# Mutations in an antibody Fv against an alphaproteobacterial thioredoxin protein

The target is a thioredoxin protein from Alphaproteobacteria.

Target sequence: MLKKLDQIEEARKLGDPVALERELAANPDNHEARLKLAKILNVEGRRDEAAEHLLQIMRKDRAFDDDGARRQLLQFFEVWGFKDPATVAARRKLSAMLFS

Starting Fv, with heavy (HC) and light (LC) chains each numbered sequentially: VH: QVQLVQSGAEVKKPGSSVKVSCKASGYIFLAADYHWVRQAPGQGLEWMGEIDPLLGITDYNQRFKGRVTITADESTSTAYMELSSLRSEDTAVYYCARQLIAEPYAVDIWGQGTLVTVSS VL: DIVMTQTPLSLSVTPGQPASISCRSSQSLVGSNGDTDLHWYLQKPGQSPQLLIYEVSNRFSGVPDRFSGSGSGTDFTLKISRVEAEDVGVYYCMQMSNSPDTFGQGTKLEIK

Predicted structure:
């Protein structure tokens, strides 16, 4: 509960998702904007979309923000739970990206 | 070849701890989750918990909460299970088993088992 | 916890005859993504468990086609069309849809 509330409060500070989507249309490699958008999408309950944005960062630049996309994905999983369908799907995609 | 090789049998006194190792070979250690399952003599299978070694995430059966700790060491491709405050009813064969994060998504390979006997 | 109930707990079969093992869960095993993480294992005497069937009905690599799985929701069945001597052991169903993962009590298969 407290960790979920922390995520909600952080997302409120990140701005307008429509504006971030425009930034990403103009520059798909804007990893900072993508990370912000993922955090907002998670709070909106769009877990698969949030995870996919973090996976996109990892595909292009795994070291971005001191491994920040991976760290953020772990924070999402902590709230979602090990058996949540979004957690399961994201872990499978990550494994395929790293090991297949 | 893909295999999980566990540490040898142990005899322990009540109140002590045991740490069983499970060394993986023949595949990429981080590409799988590791489960621990025990079987008391003449009894069925009981799930204890699992670890995702890539992300450091664990999940424990609440029955063992506070007594079981599952860890992994990437540098040695080894998963560990530690059970503390041992009692006689903890006498069992302890298995590690792997679950690929790919098809079939099930637990598919089991270690040979480690007998832990708890007696005074 | 999801309770997995197997019937029968013991089965004695003449070689060449069919065998059927039922597994019932205390609640639906269909996950929110539509998957059903119900698996079947065989533990032969003195051995570790081995995977037979995953996700209700898929035979694992190397498992003979005389083994089949079926079912949905809460009711699942493992069938052996013609039992052979090598099939002796204890059969377990296992669910991985909800934490904690749980097994049925086991069904011991013997040759008559």
């Amino acid at each position: 509960m407290l960790k979920k509330l922390d995520q909600i409060e952080e997302a409120r500070k990140l701005g307008d998702p429509v504006a971030l989507e425009r930034e990403l249309a103009a520059n798909p490699d804007n990893h900072e904007a993508r990370l912000k958008l993922a955090k907002i999408l998670n709070v909106e309950g769009r877990r698969d979309e949030a995870a996919e944005h973090l996976l996109q960062i990892m595909r292009k630049d795994r070291a971005f923000d001191d491994d920040g996309a991976r760290r953020q994905l772990l924070q999402f999983f902590e709230v979602w739970g090990f058996k949540d369908p979004a957690t399961v799907a994201a872990r499978r995609k990550l494994s395929a990206m790293l090991f297949s | 070849q893909v295999q999980l090789v566990q540490s040898g049998a142990e005899v322990k006194k009540p109140g002590s701890s045991v740490k069983v190792s499970c060394k993986a070979s023949g595949y990429i250690f981080l590409a799988a989750d590791y489960h621990w399952v025990r079987q008391a003599p003449g009894q069925g299978l009981e799930w204890m918990g699992e670890i995702d070694p890539l992300l450091g995430i664990t999940d424990y059966n609440q029955r063992f909460k506070g007594r079981v700790t599952i860890t992994a060491d990437e540098s040695t491709s080894t998963a560990y299970m530690e059970l503390s405050s041992l009692r006689s009813e903890d006498t069992a064969v302890y298995y590690c088993a792997r679950q690929l994060i790919a098809e079939p998504y099930a637990v598919d390979i089991w270690g040979q088992g480690t007998l832990v006997t708890v007696s005074s | 916890d999801i309770v997995m109930t197997q019937t029968p707990l013991s089965l004695s079969v003449t070689p060449g005859q069919p065998a059927s093992i039922s597994c019932r869960s205390s609640q639906s095993l269909v996950g929110s993504n539509g998957d059903t993480d119900l698996h079947w294992y065989l533990q032969k005497p003195g051995q570790s468990p081995q995977l037979l069937i995953y996700e209700v009905s898929n035979r694992f690599s190397g498992v003979p086609d005389r083994f089949s799985g079926s079912g949905s929701g809460t009711d699942f069945t493992l069938k052996i069309s013609r039992v052979e001597a090598e099939d002796v052991g204890v059969y377990y169903c296992m669910q991985m849809s909800n934490s904690p993962d749980t097994f049925g009590q086991g069904t011991k298969l013997e040759i008559k």

All structures and binding outcomes here are computed predictions, not assay results.

## HC Ile28 to Thr, HC Asp33 to Glu

In the starting design, the first baseline, HC Ile28 rests on target Phe99 and HC Asp33 forms a salt bridge with target Arg91. Together, the mutations help predicted binding, and this mutant becomes the baseline. Thr28 keeps its contact, Glu33 trades the bridge for packing against target Phe82, and HC Asp52 and Leu55 gain contacts. Neither mutation can be credited separately.

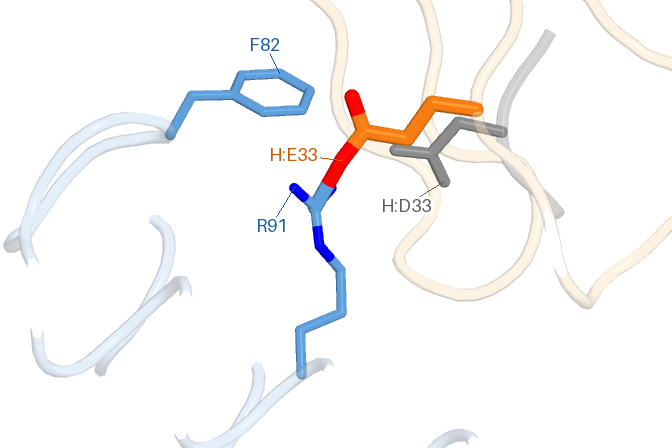
HC Asp33 to Glu, with the old side chain gray, the new one orange, and target Phe82 and Arg91 blue. Here and below, any dashes link polar atoms that lie close in one sampled model; the discussion ignores those that don't recur across predictions.

## HC Leu30 to Thr, HC Glu33 to Asp

HC Leu30 lies against target Phe99, and HC Glu33 against target Phe82. Where both mutations are made, predicted affinity slips. Asp33 regains the bridge to target Arg91, but HC Ile101 leaves that arginine and Thr30 only grazes Phe99. Reduced hydrophobic packing is a plausible cause.

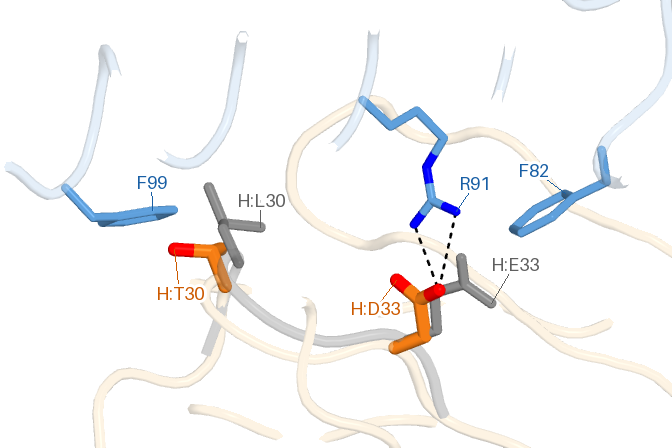
HC Glu33 to Asp and Leu30 to Thr, with target Phe82, Arg91 and Phe99.

## HC Glu50 to Met

HC Glu50 contacts target Phe82. When modelled, this mutation hurts binding severely. No reliable bound structure emerges, so contacts cannot explain the loss.

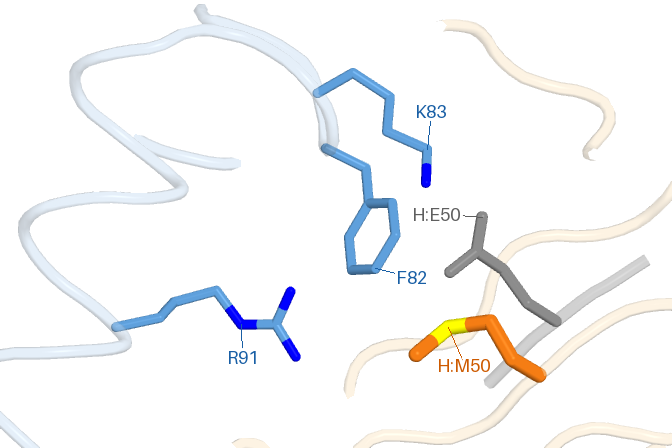
HC Glu50 to Met, with target Phe82, Lys83 and Arg91.

## HC Glu33 to Asp, LC Asp101 to Ile

HC Glu33 touches target Phe82, while LC Asp101 pairs with target Lys83. Should both be replaced, recognition is expected to deteriorate. Asp33 bridges to target Arg91, but LC Ile101 scarcely reaches Lys83, LC Met96 loses its backbone hydrogen bond to that lysine, and HC Ile101 loses packing. Depriving the lysine of its polar partners probably contributes.

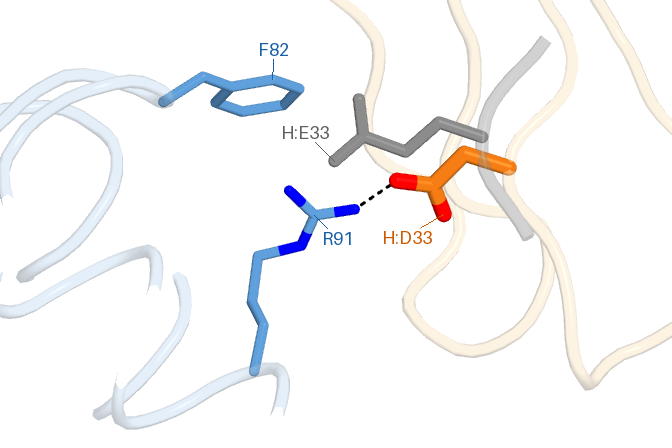
HC Glu33 to Asp, with target Phe82 and Arg91.

## HC Ala31 to Ser, HC Asp59 to Arg

HC Ala31 sits against target Phe99, and HC Asp59 against target Phe82. Computed affinity worsens sharply, and the complex cannot be placed with confidence. Arginine may be repelled by target Lys83 and Arg91, or serine may suit the aromatic ring poorly.

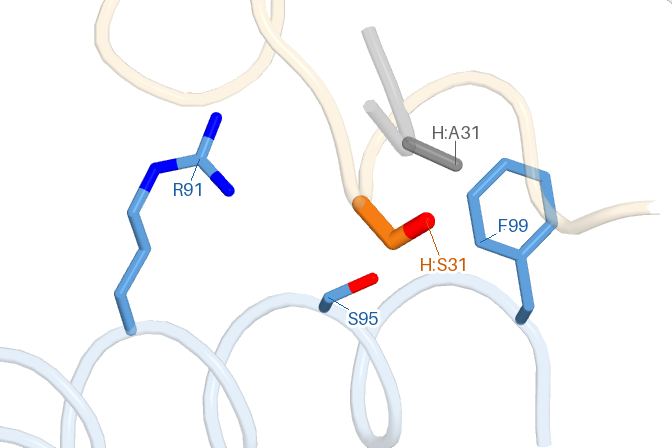
HC Ala31 to Ser, with target Arg91, Ser95 and Phe99.

## HC Leu55 to Ser, HC Tyr105 to Phe, LC Ser99 to Asp

HC Leu55 contacts target Leu74, Phe77 and Arg91, HC Tyr105 lies along target Arg92, and LC Ser99 brushes target Lys83. The mutations seem to leave predicted affinity roughly intact, and the baseline stays. Ser55 retains only Leu74, Phe105 still meets Arg92, and Asp99 packs against Lys83. HC Ile57 picks up Phe77, perhaps offsetting the lost leucine.

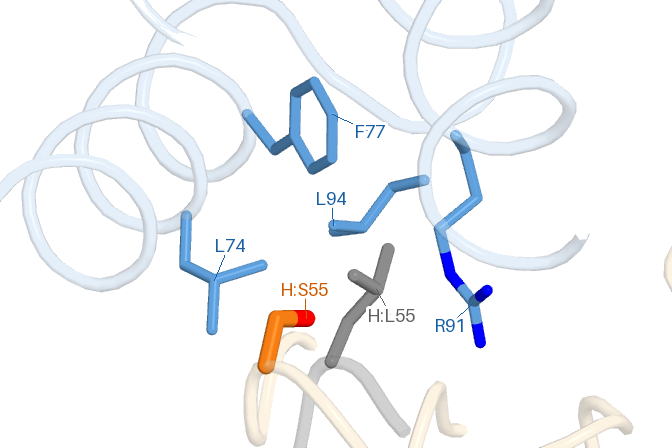
HC Leu55 to Ser, with target Leu74, Phe77, Arg91 and Leu94.

## HC Ala31 to Arg, HC Glu33 to Trp, HC Asp52 to Asn

HC Ala31 touches target Phe99, HC Glu33 and Asp52 touch target Phe82, and Asp52 also bridges to target Arg91. This combination badly hurts predicted binding, leaving no dependable pose. Removing acids beside Arg91 while adding bulk and positive charge probably spoils the fit.

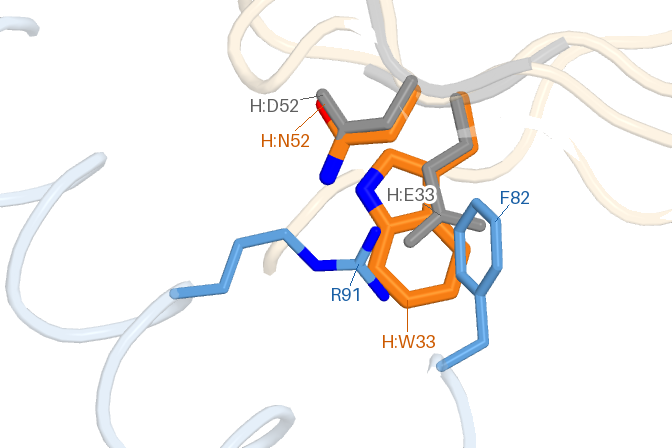
HC Asp52 to Asn and Glu33 to Trp, laid onto the baseline pose, with target Phe82 and Arg91.

## HC Asp52 to Glu

HC Asp52 lies against target Phe82 and Arg91, forming a salt bridge with the latter. Where glutamate replaces it, predicted affinity falls steeply, and the binding geometry becomes uncertain. Since charge is conserved, the extra methylene probably misplaces the carboxylate or crowds the site.

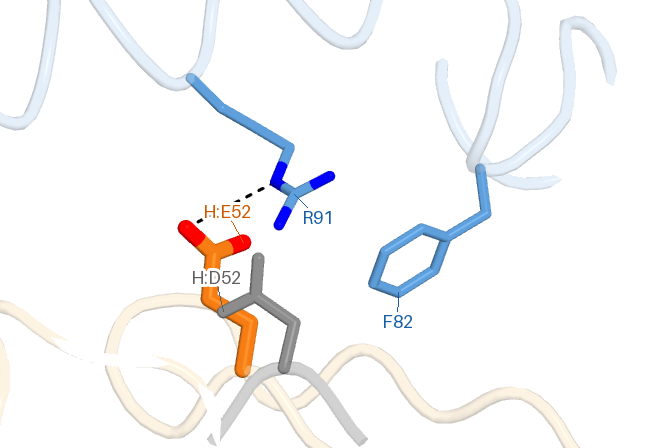
HC Asp52 to Glu, with target Phe82 and Arg91.

## HC Glu50 to Met, HC Ala102 to Gln, LC Gly31 to Leu

HC Glu50 contacts target Phe82, whereas HC Ala102 and LC Gly31 have no steady target partner. Modelled together, the mutations help binding, and all enter the baseline. Met50 keeps the Phe82 contact, and Leu31 skims target Lys83 and Pro85. Gln102 hydrogen-bonds to the backbone of target Arg92, and HC Ile101 gains a backbone hydrogen bond to the same residue. These bonds may drive the gain; Met50, unfavorable alone, apparently depends on its companions.

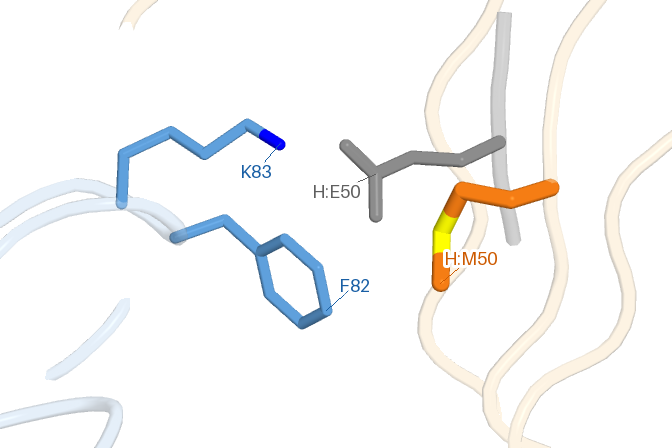
HC Glu50 to Met, with target Phe82 and Lys83.

## HC Leu30 to His

HC Leu30 rests on target Phe99. Should histidine replace it, recognition is predicted to deteriorate greatly. No trustworthy complex results, but the polar imidazole is plausibly a poor substitute for leucine on this hydrophobic surface.

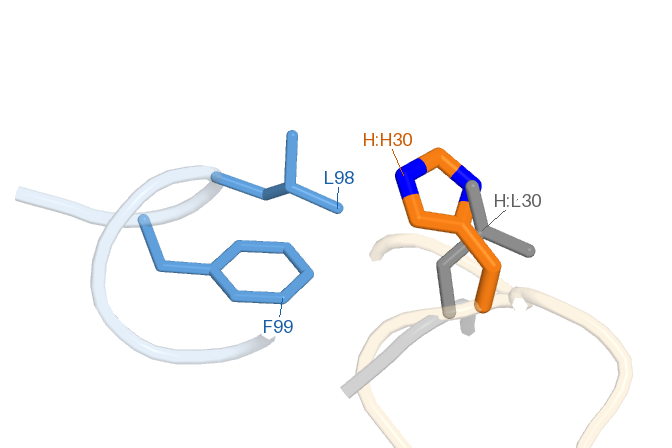
HC Leu30 to His, with target Leu98 and Phe99.

## HC Leu54 to Tyr, HC Ile57 to Val

HC Leu54 contacts target Leu98 and Phe99 and makes a backbone hydrogen bond to target Arg70; HC Ile57 touches target Phe82. Computed affinity worsens markedly. These contacts persist, and Tyr54 adds target Leu94, yet HC Ile101 and Gln102 lose their hydrogen bonds to target Arg92. The larger ring may shift the Fv, although valine could also contribute.

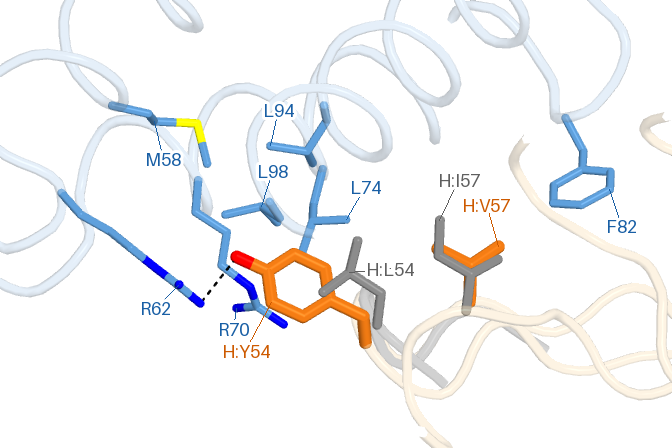
HC Leu54 to Tyr and Ile57 to Val, with target residues including Arg70, Phe82, Leu94 and Leu98.

## HC Glu33 to Asp

In the current baseline, HC Glu33 forms a salt bridge with target Arg91. Shortening it seems to enhance predicted affinity, and this mutant becomes the baseline. Asp33 keeps the bridge, while HC Tyr105 gains a hydrogen bond to Arg91 and contact with target Val88. The shorter acid may let the tyrosine settle closer. Earlier losses involving Asp33 may therefore reflect the accompanying mutations or the different background.

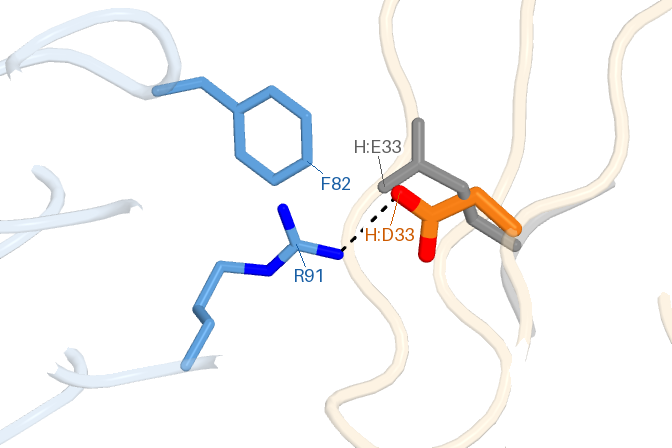
HC Glu33 to Asp, with target Phe82 and Arg91.

## HC Leu54 to Trp

HC Leu54 nestles against target Leu94, Leu98 and Phe99, with its backbone bonded to target Arg70. Tryptophan hurts predicted binding severely. It keeps the hydrophobic contacts, but the Arg70 bond disappears, as do those from HC Ile101 and Gln102 to target Arg92. As with tyrosine, bulk here may pull CDR-H3 out of position.

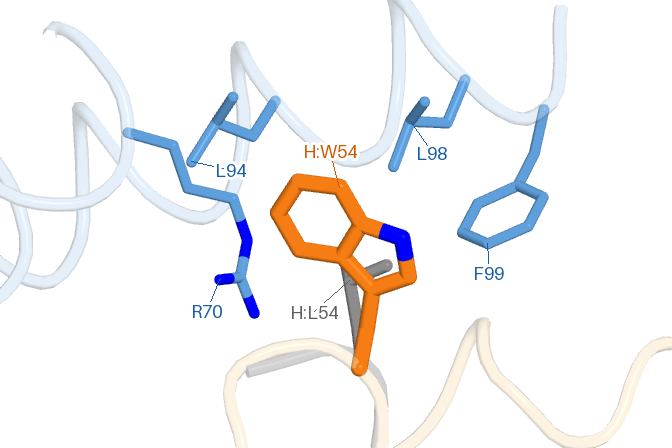
HC Leu54 to Trp, with target Arg70, Leu94, Leu98 and Phe99.

## HC Leu30 to Thr, HC Met50 to Glu

HC Leu30 contacts target Phe99, and HC Met50 contacts target Phe82. Where both are replaced, predicted affinity drops sharply. Glu50 keeps Phe82 and adds a salt bridge to target Lys83, but Thr30 hardly reaches Phe99, and HC Leu54 loses that ring too. Weaker packing around Phe99 may outweigh the new bridge, though neither mutation is isolated.

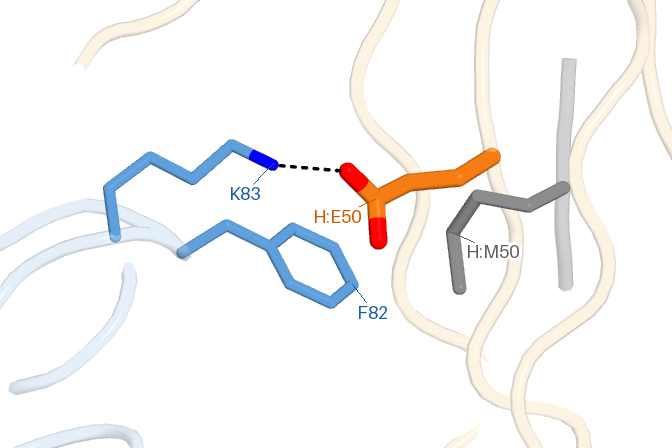
HC Met50 to Glu, with target Phe82 and Lys83.

## HC Gln102 to Trp, HC Tyr105 to Trp, LC Ser32 to Val

HC Gln102 bonds to the backbone of target Arg92. HC Tyr105 contacts target Val88 and Arg92 and hydrogen-bonds to target Arg91, while LC Ser32 grazes target Pro85. Computed affinity worsens greatly, with no credible bound arrangement. The tryptophans probably crowd this helix while sacrificing hydrogen bonds.

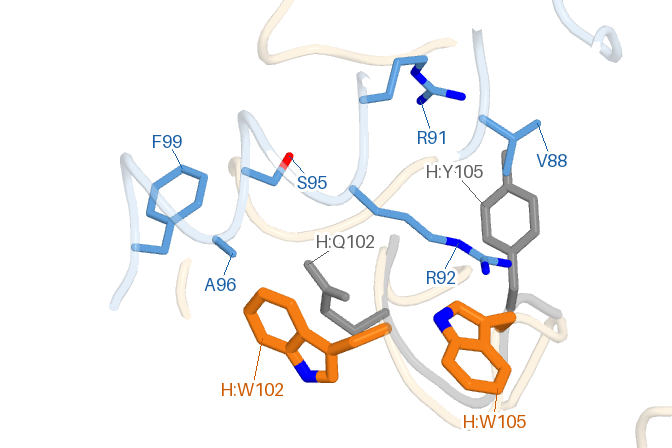
HC Tyr105 to Trp and Gln102 to Trp, with target residues including Val88, Arg91 and Arg92.

## LC Ser32 to Glu

LC Ser32 makes only glancing contact with target Pro85. Should it become glutamate, recognition is expected to deteriorate. Glu32 remains peripheral, but HC Tyr105 loses target Val88 and Arg91, and HC Ile101 also leaves Arg91. The local contacts do not explain these changes.

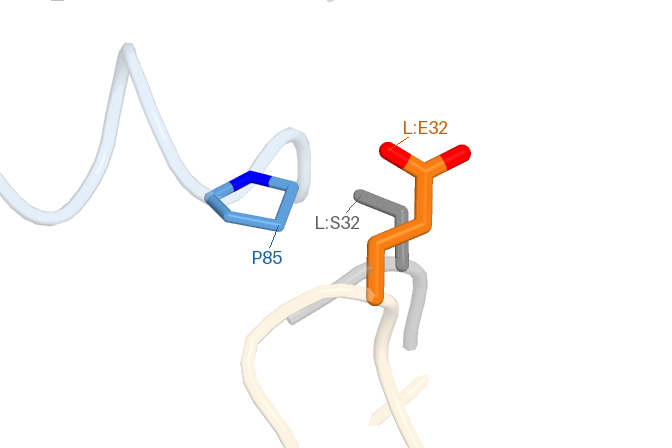
LC Ser32 to Glu, with target Pro85.

## HC Ile28 to Thr, Glu50 to Met and Ala102 to Gln, with LC Gly31 to Leu

The best design carries these four mutations, with HC Asp33 restored. It is predicted to bind far better than the starting Fv, through a confidently modelled interface.

Final sequence: VH: QVQLVQSGAEVKKPGSSVKVSCKASGYTFLAADYHWVRQAPGQGLEWMGMIDPLLGITDYNQRFKGRVTITADESTSTAYMELSSLRSEDTAVYYCARQLIQEPYAVDIWGQGTLVTVSS VL: DIVMTQTPLSLSVTPGQPASISCRSSQSLVLSNGDTDLHWYLQKPGQSPQLLIYEVSNRFSGVPDRFSGSGSGTDFTLKISRVEAEDVGVYYCMQMSNSPDTFGQGTKLEIK

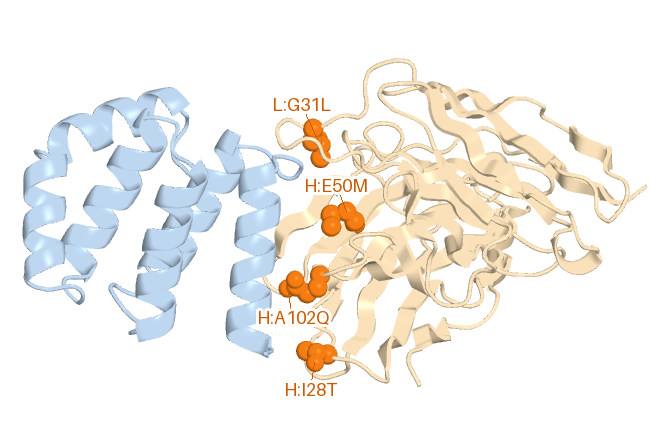
The final complex, with the target pale blue, the Fv pale orange and side chains differing from the start as orange spheres.

The predictions favor short acids at HC 33 and 52 facing target Arg91, and aspartate at LC 101 facing target Lys83. They favor leucines at HC 30 and 54 around target Phe99, and hydrophobic HC Met50 and Ile57 against target Phe82, although methionine is supported only alongside HC Gln102 and LC Leu31. Along the helix bearing target Arg91 and Arg92, they favor the packing and hydrogen bonds of HC Ile101, Gln102 and Tyr105. HC 55 appears more tolerant, at least in combination.

The predictions disfavor polar residues at HC 30, a longer acid at HC 52, large aromatics at HC 54 and glutamate at LC 32. Combined mutants also argue against arginine at HC 31 or 59 and tryptophan at HC 33, 102 or 105.